Mutating a nanobody against a peptidoglycan-binding protein

The target is a peptidoglycan-binding protein from an Alphaproteobacteria bacterium.

Target sequence: MRTDWDKAIEFVLKMEGEYTLDPDDPGGETMYGISKKAYPSINIKSLTIDEAKAIYLRDYWIPCNCDDLPTAFAVCVFDTAVNMGTGKAKRMLQMALDVEVDGIIGSETLSAASRAGRSRVRKYLALRLAEYARIMATNINLLKYSLNWSYRVLHLMDTVN

Starting nanobody, numbered sequentially along the chain: QVQLVESGGGLVQAGGSLRLSCAASGSTFSKNNVGWYRQAPGKQRDFLAVITNRGKAHYADSVKGRFTISRDNAKNTAYLQMNSLKVEDTAVYYCAAIDHQFSPEQYWGQGTQVTVSS

Here is the predicted structure of the unmutated complex.
């Protein structure tokens, strides 16, 4: 049986790939998207896919209350949390839903998400694209990621449509 | 702060069942997510299952269908029902409580030994 978690983690793992060590990447060594900078005590080279899934579940999926969100938002918020942090992902959801932006996914945010249509999912993804533009405007050295970031958002939109 | 004590481990034949308990003391059990992990000698600690403070359960693929996590907030206790046990399930089993709101701090129990004989 394919759950919302199964759909979301499959997408993230596909986008993150396997082991990389890019000297220009401030995160350092990375396996399945799990970076040495974020997890200094983890042996990245030996990290298994099941260990990576456990980290994503504990530190991204559950803190964003993705189990309680409609599928489209759960997948979008989860991937955004993985890419730019849980705080931004949660606040971006609240901005897309036009509710108080406090970073706490409580009953008001969940209720608004349950009533929201596809235009609010599109607004969420548009806000994510706008955040990438802001990031690149602040640090032009990140422009080299613009194609990859755009690709990921387009695939995310296809996944949740 | 949460202090955790595991119980229910022991020796069991392959194919058998055990129910582990994770009893919590301290002020915020109902707000924590509770996970079960295990560690066999010479191996890394493996994730098995988690149950959120709202009661949603997730399982590692290796135990899905055999293990069931549950919680009883009135008793400040989480449970791991383990069915169809195999020799490779032999390990020390740990529960952990996780505060998900501000810091991903984990609070660990001391562990309980499960030994599955053939």
């Amino acid at each position: 049986m394919r759950t919302d978690w199964d759909k979301a983690i499959e997408f993230v793992l596909k986008m993150e790939g396997e082991y990389t060590l890019d000297p220009d990447d401030p995160g350092g060594e990375t396996m399945y998207g799990i970076s040495k900078k974020a997890y200094p005590s983890i042996n990245i080279k030996s990290l298994t896919i099941d260990e990576a899934k456990a980290i994503y579940l504990r530190d991204y999926w559950i803190p964003c209350n993705c189990d309680d969100l409609p599928t489209a938002f759960a997948v979008c918020v989860f991937d955004t949390a993985v890419n730019m942090g849980t705080g931004k992902a949660k606040r971006m959801l609240q901005m897309a839903l036009d509710v108080e932006v406090d970073g706490i996914i409580g009953s008001e945010t969940l209720s608004a998400a349950s009533r929201a249509g596809r235009s609010r999912v599109r607004k969420y993804l548009a806000l994510r694209l706008a955040e990438y533009a802001r990031i690149m405007a602040t640090n032009i050295n990140l422009l080299k990621y613009s194609l990859n970031w755009s690709y990921r958002v387009l695939h995310l939109m296809d996944t949740v449509n | 702060q949460v202090q955790l004590v595991e119980s229910g481990g022991g020796l069991v034949q392959a194919g058998g069942s055990l129910r582990l308990s994770c009893a919590a003391s301290g002020s915020t059990f109902s707000k924590n997510n509770v996970g079960w992990y295990r560690q066999a000698p010479g191996k890394q600690r493996d994730f098995l299952a988690v149950i959120t403070n709202r009661g949603k359960a997730h399982y590692a693929d290796s135990v899905k269908g055999r293990f069931t996590i549950s919680r009883d907030n009135a008793k400040n206790t989480a449970y791991l029902q383990m069915n169809s046990l195999k020799v490779e399930d032999t390990a020390v089993y740990y529960c952990a409580a996780i505060d998900h709101q501000f810091s991903p701090e984990q609070y660990w129990g001391q562990g309980t030994q499960v030994t599955v004989s053939s």

All structures and binding effects described here are computed, not measured.

1. We begin with T52R+R54F+P104V. In the nanobody's CDR2, T52 rests against target I62 and R54 forms a salt bridge with target D68, while P104 in CDR3 has no lasting contact. This variant ranks far worse than the starting design, which remains our baseline. No reliable binding pose emerges. Phenylalanine cannot keep the salt bridge and arginine may crowd I62, but we cannot separate these effects.

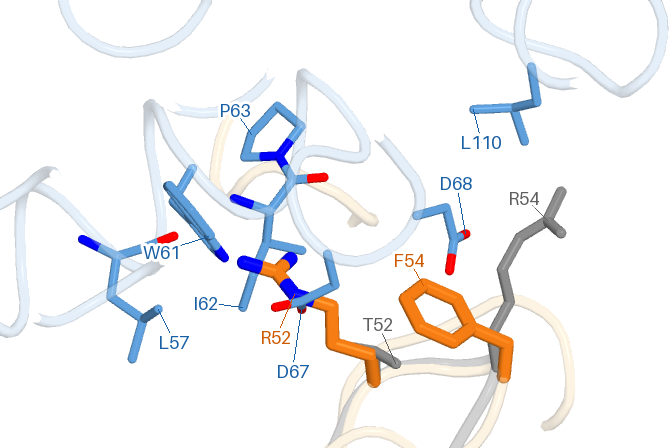
T52R and R54F, overlaid on the baseline pose near target I62, D67 and D68, with old side chains gray, new ones orange and target residues blue. The close-ups each come from a single predicted structure, whose polar contacts are dashed; the text follows the consensus of the predictions, so the two can differ.

2. Next is Q106L, in CDR3, where the glutamine only grazes target R58. The mutation is predicted to be neutral, and the baseline stands. Leucine also just brushes R58, so neither side chain seems to contribute much here.

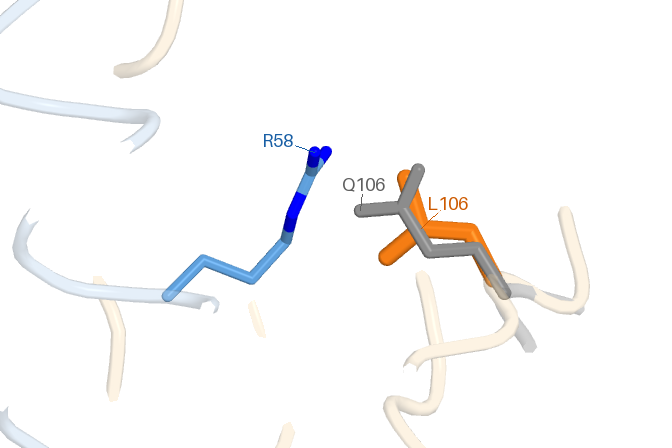
Q106L beside target R58.

3. In T52M+K56Q+I98L, we change the threonine on target I62, a CDR2 lysine lying against target D67, and a CDR3 isoleucine at the edge of target R58. The combination is expected to hurt badly and is dropped. It cannot be placed with confidence; removing a positive charge beside an aspartate is one possible cause.

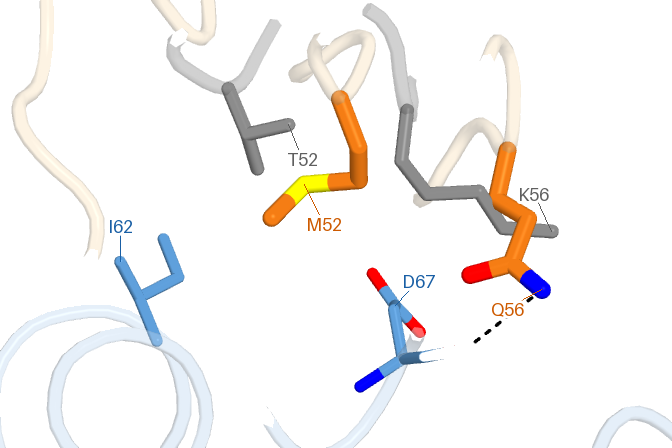
T52M and K56Q with target I62 and D67.

4. H100Y replaces a CDR3 histidine that sits against target P63. This is predicted to be tolerated, with no gain, so we keep histidine. Tyrosine only skims target I62 and P63, suggesting that the larger ring finds little extra surface to use.

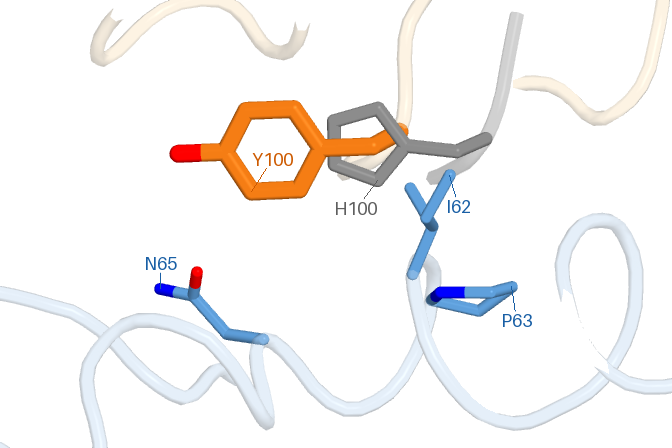
H100Y near target I62, P63 and N65.

5. With R54H alone, we change the arginine that lies against target D68 and pairs with its charge. Predicted affinity decreases, and arginine stays. Histidine makes a hydrogen bond to D68, but the salt bridge and packing are gone. Shorter and mostly uncharged, it is probably a poorer partner for this carboxylate.

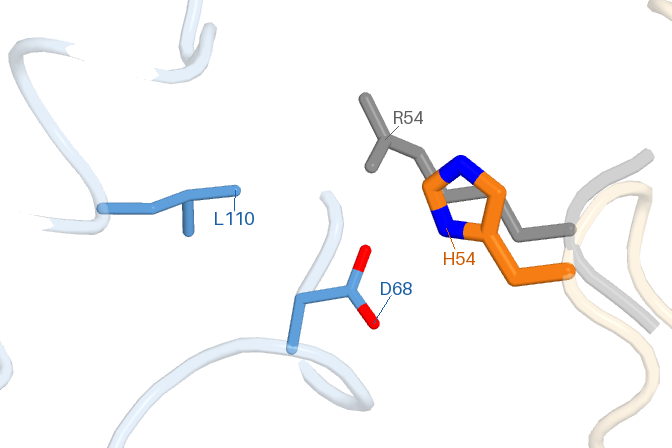
R54H with target D68 and L110.

6. V50W changes a CDR2 valine nestled against target L57 and I62. The mutation is predicted to be strongly deleterious, and we discard it. No dependable pose is found. Tryptophan is hydrophobic, as this patch is, but is probably too large for the space valine occupies.

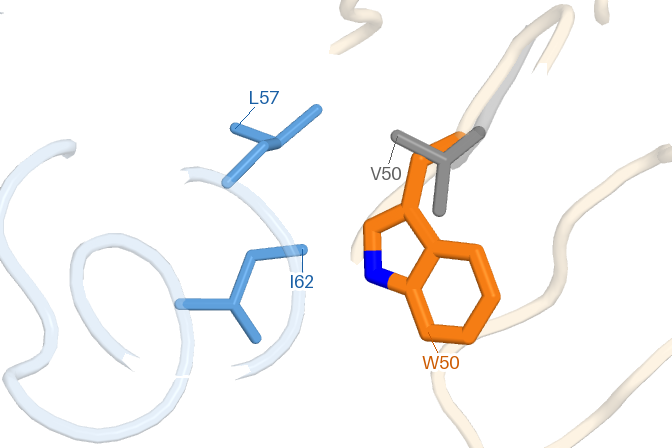
V50W against target L57 and I62.

7. T52D+R54L+P104R revisits the threonine on target I62, the arginine paired with target D68, and the CDR3 proline with no steady partner. It ranks far below the baseline, which we retain. The pose is uncertain, but the chemistry offers suspects: aspartate puts a charge beside hydrophobic I62, and leucine cannot form a salt bridge.

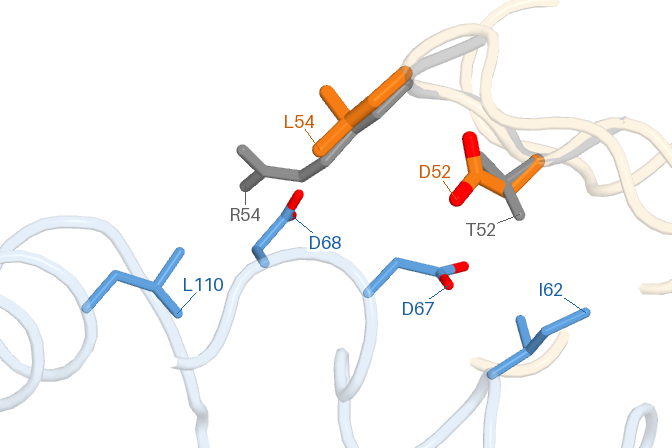
T52D and R54L, overlaid on the baseline pose near target I62, D67 and D68.

8. Now take R54K+K56F+H100E, whose original residues meet target D68, D67 and P63, respectively. The set is predicted to be highly damaging and is left behind. Again there is no trustworthy pose. Lysine preserves the charge at 54, but losing K56 and adding glutamate makes the nanobody less positive near an acidic patch, which may be the problem.

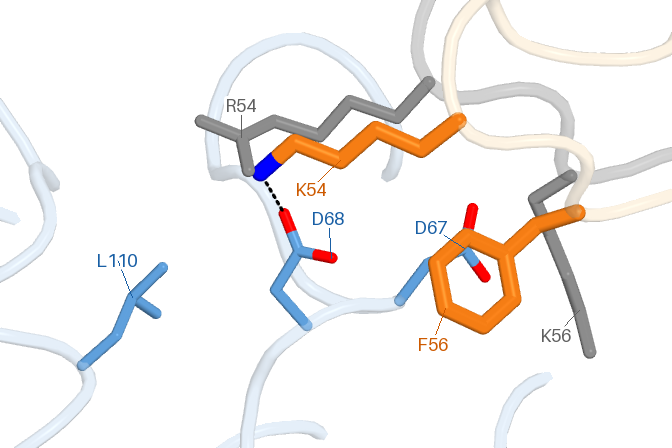
R54K and K56F near target D67, D68 and L110.

9. T52S+I98L+P104E alters the contact with target I62, the light touch on target R58, and the unengaged proline. Predicted affinity decreases sharply, so the baseline is unchanged. With no convincing pose, the contacts cannot tell us why. Serine lacks threonine's methyl group, which might matter against I62, but the other mutations could equally be responsible.

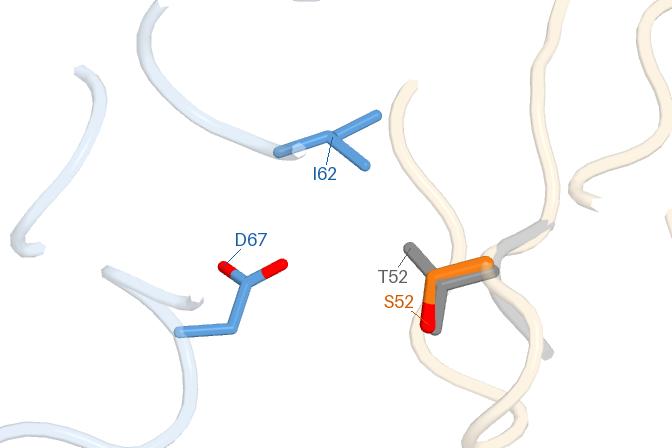
T52S, overlaid on the baseline pose near target I62 and D67.

10. In K56R+S103P, the lysine lies against target D67, and the CDR3 serine has no stable contact. This variant ranks better and becomes the baseline. R56 still leans on D67 and adds a salt bridge to target D68, while P103 has no steady partner. Arginine's longer reach is a plausible explanation, although proline may also help by shaping the loop.

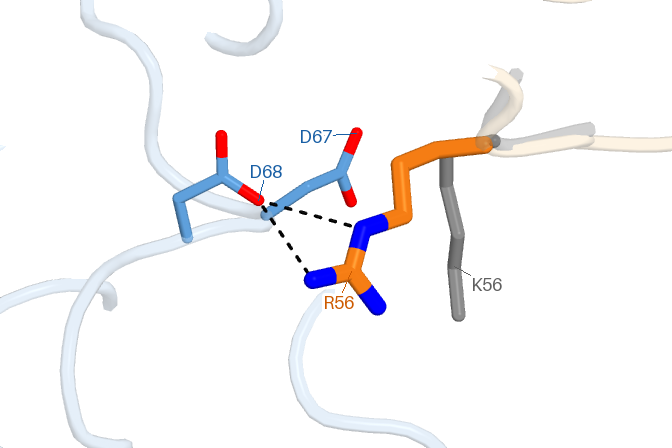
K56R with target D67 and D68.

11. On this new baseline, nanobody Q106 makes a hydrogen bond to target R58, and we try Q106W. It is expected to hurt substantially, so glutamine stays. Tryptophan lies against R58 but gives up the hydrogen bond. Since leucine was tolerated here earlier, the ring's bulk may be part of the cost.

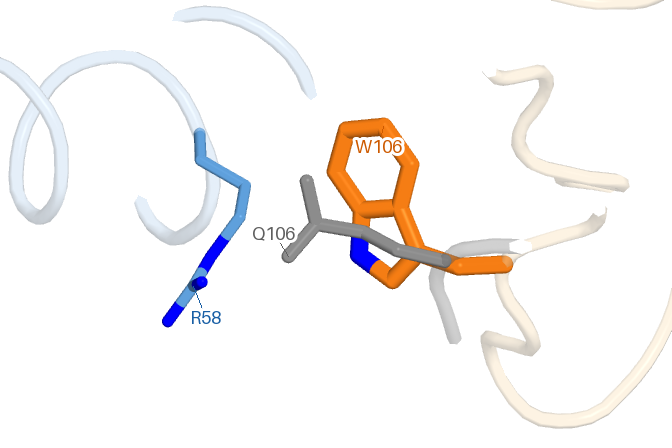
Q106W beside target R58.

12. R56N+F102L+Q106F changes the arginine engaging target D67 and D68, a CDR3 phenylalanine resting on target T86, and the glutamine bonded to target R58. The variant is predicted to be markedly deleterious and is not kept. N56 still touches D67, L102 meets target P63, and F106 lies against R58. The lost salt bridge and hydrogen bond may both contribute, as may another aromatic ring at 106.

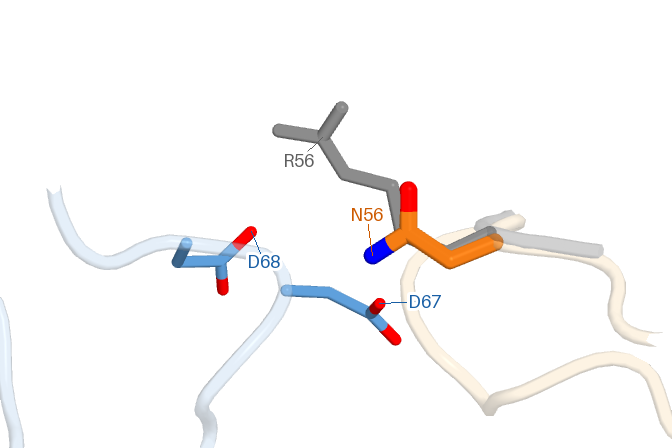
R56N with target D67 and D68.

13. For N33S+R56E+I98Y, N33 in CDR1 grazes target I62, R56 engages target D67 and D68, and I98 brushes target R58. This ranks much worse, and we keep the baseline. The nanobody adopts a different pose: S33 skims target L21, E56 skims target P23, and Y98 rests on target T20 and hydrogen-bonds to the L21 backbone. Repulsion between E56 and the aspartates could disfavor the original site.

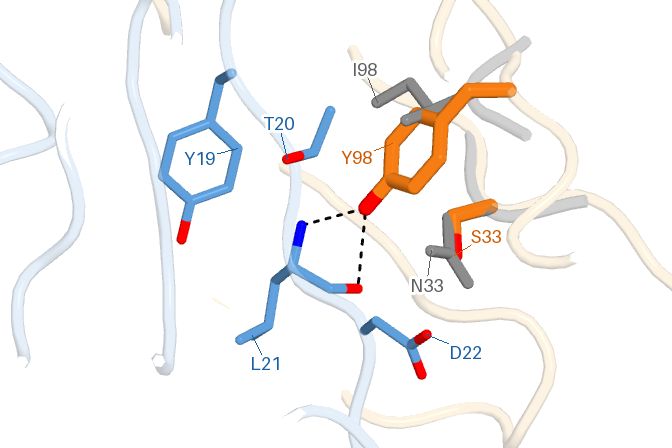
I98Y and N33S near target Y19, T20, L21 and D22, with the old nanobody overlaid on the new pose.

14. P104G removes a proline that, in the current baseline, sits against target D59. Predicted affinity increases, and we carry the mutation forward. Glycine has no lasting contact, but nanobody H100 now lies against target I62 and hydrogen-bonds to its backbone and to target N65. Meanwhile, nanobody V50 loses contact with target L57, and Q106 loses its bond to target R58. Glycine's flexibility may let CDR3 settle more favorably overall.

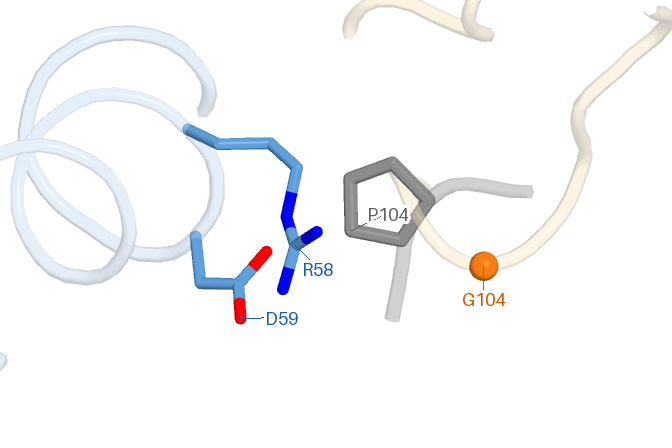
P104G near target R58 and D59.

15. In H100N+F102R+Q106L, the histidine holds those contacts with target I62 and N65, the phenylalanine now has no steady partner, and the glutamine barely reaches target R58. The combination is predicted to be beneficial and becomes the baseline. N100 trades histidine's contacts for packing on target P63, R102 makes no stable contact, and L106 lies against R58. The backbone of nanobody P103 also gains a hydrogen bond to R58. The loop may fit better as a whole, but no single mutation can take the credit.

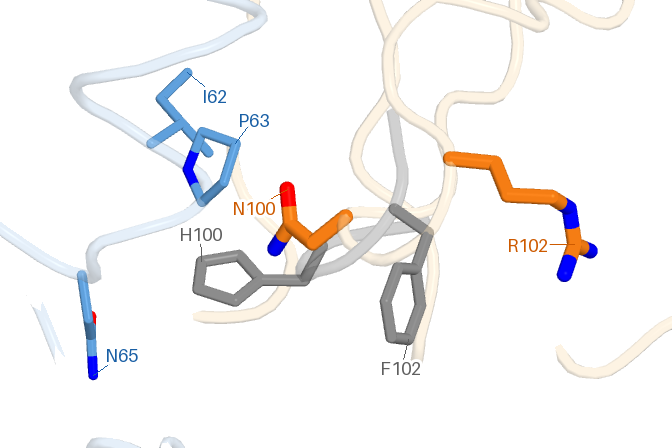
H100N and F102R near target I62, P63 and N65.

The best design carries K56R+H100N+F102R+S103P+P104G+Q106L. It ranks far better than the start, and its interface is predicted with confidence.

Final sequence: QVQLVESGGGLVQAGGSLRLSCAASGSTFSKNNVGWYRQAPGKQRDFLAVITNRGRAHYADSVKGRFTISRDNAKNTAYLQMNSLKVEDTAVYYCAAIDNQRPGELYWGQGTQVTVSS

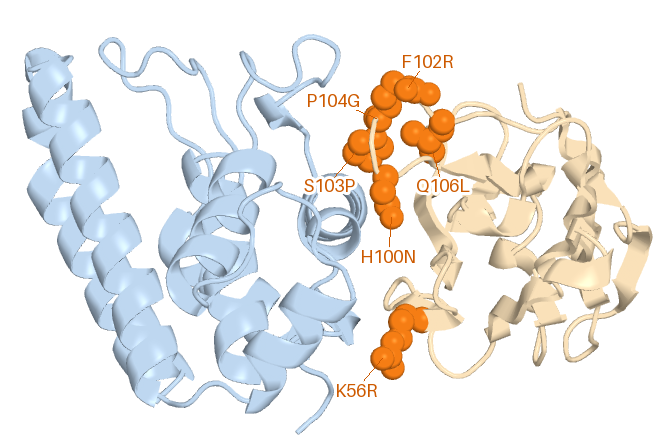
The whole final complex, with the target pale blue, the nanobody pale orange and side chains that differ from the start as orange spheres.

So what does this target want? At its acidic D67 and D68, the predictions favor long, positive side chains, with arginine at nanobody positions 54 and 56. At its hydrophobic I62, they favor keeping the compact V50 and T52, although T52 was never changed alone.

Other nanobody contacts persist untested: F47 on target A54 and L57, H58 on target W5, L57 and D67, and D61 paired with target K53. Nanobody D46 and D61 also remain close to like charges, target E51 and D50.

In CDR3, the predictions favor glycine at 104. The best design surrounds target R58 with the nonpolar I98, P103 and L106, offers it a backbone hydrogen bond, and sets the small N100 against target P63. The predictions argue against tryptophan at 50 or 106, and against giving up positive charge opposite the target's aspartates.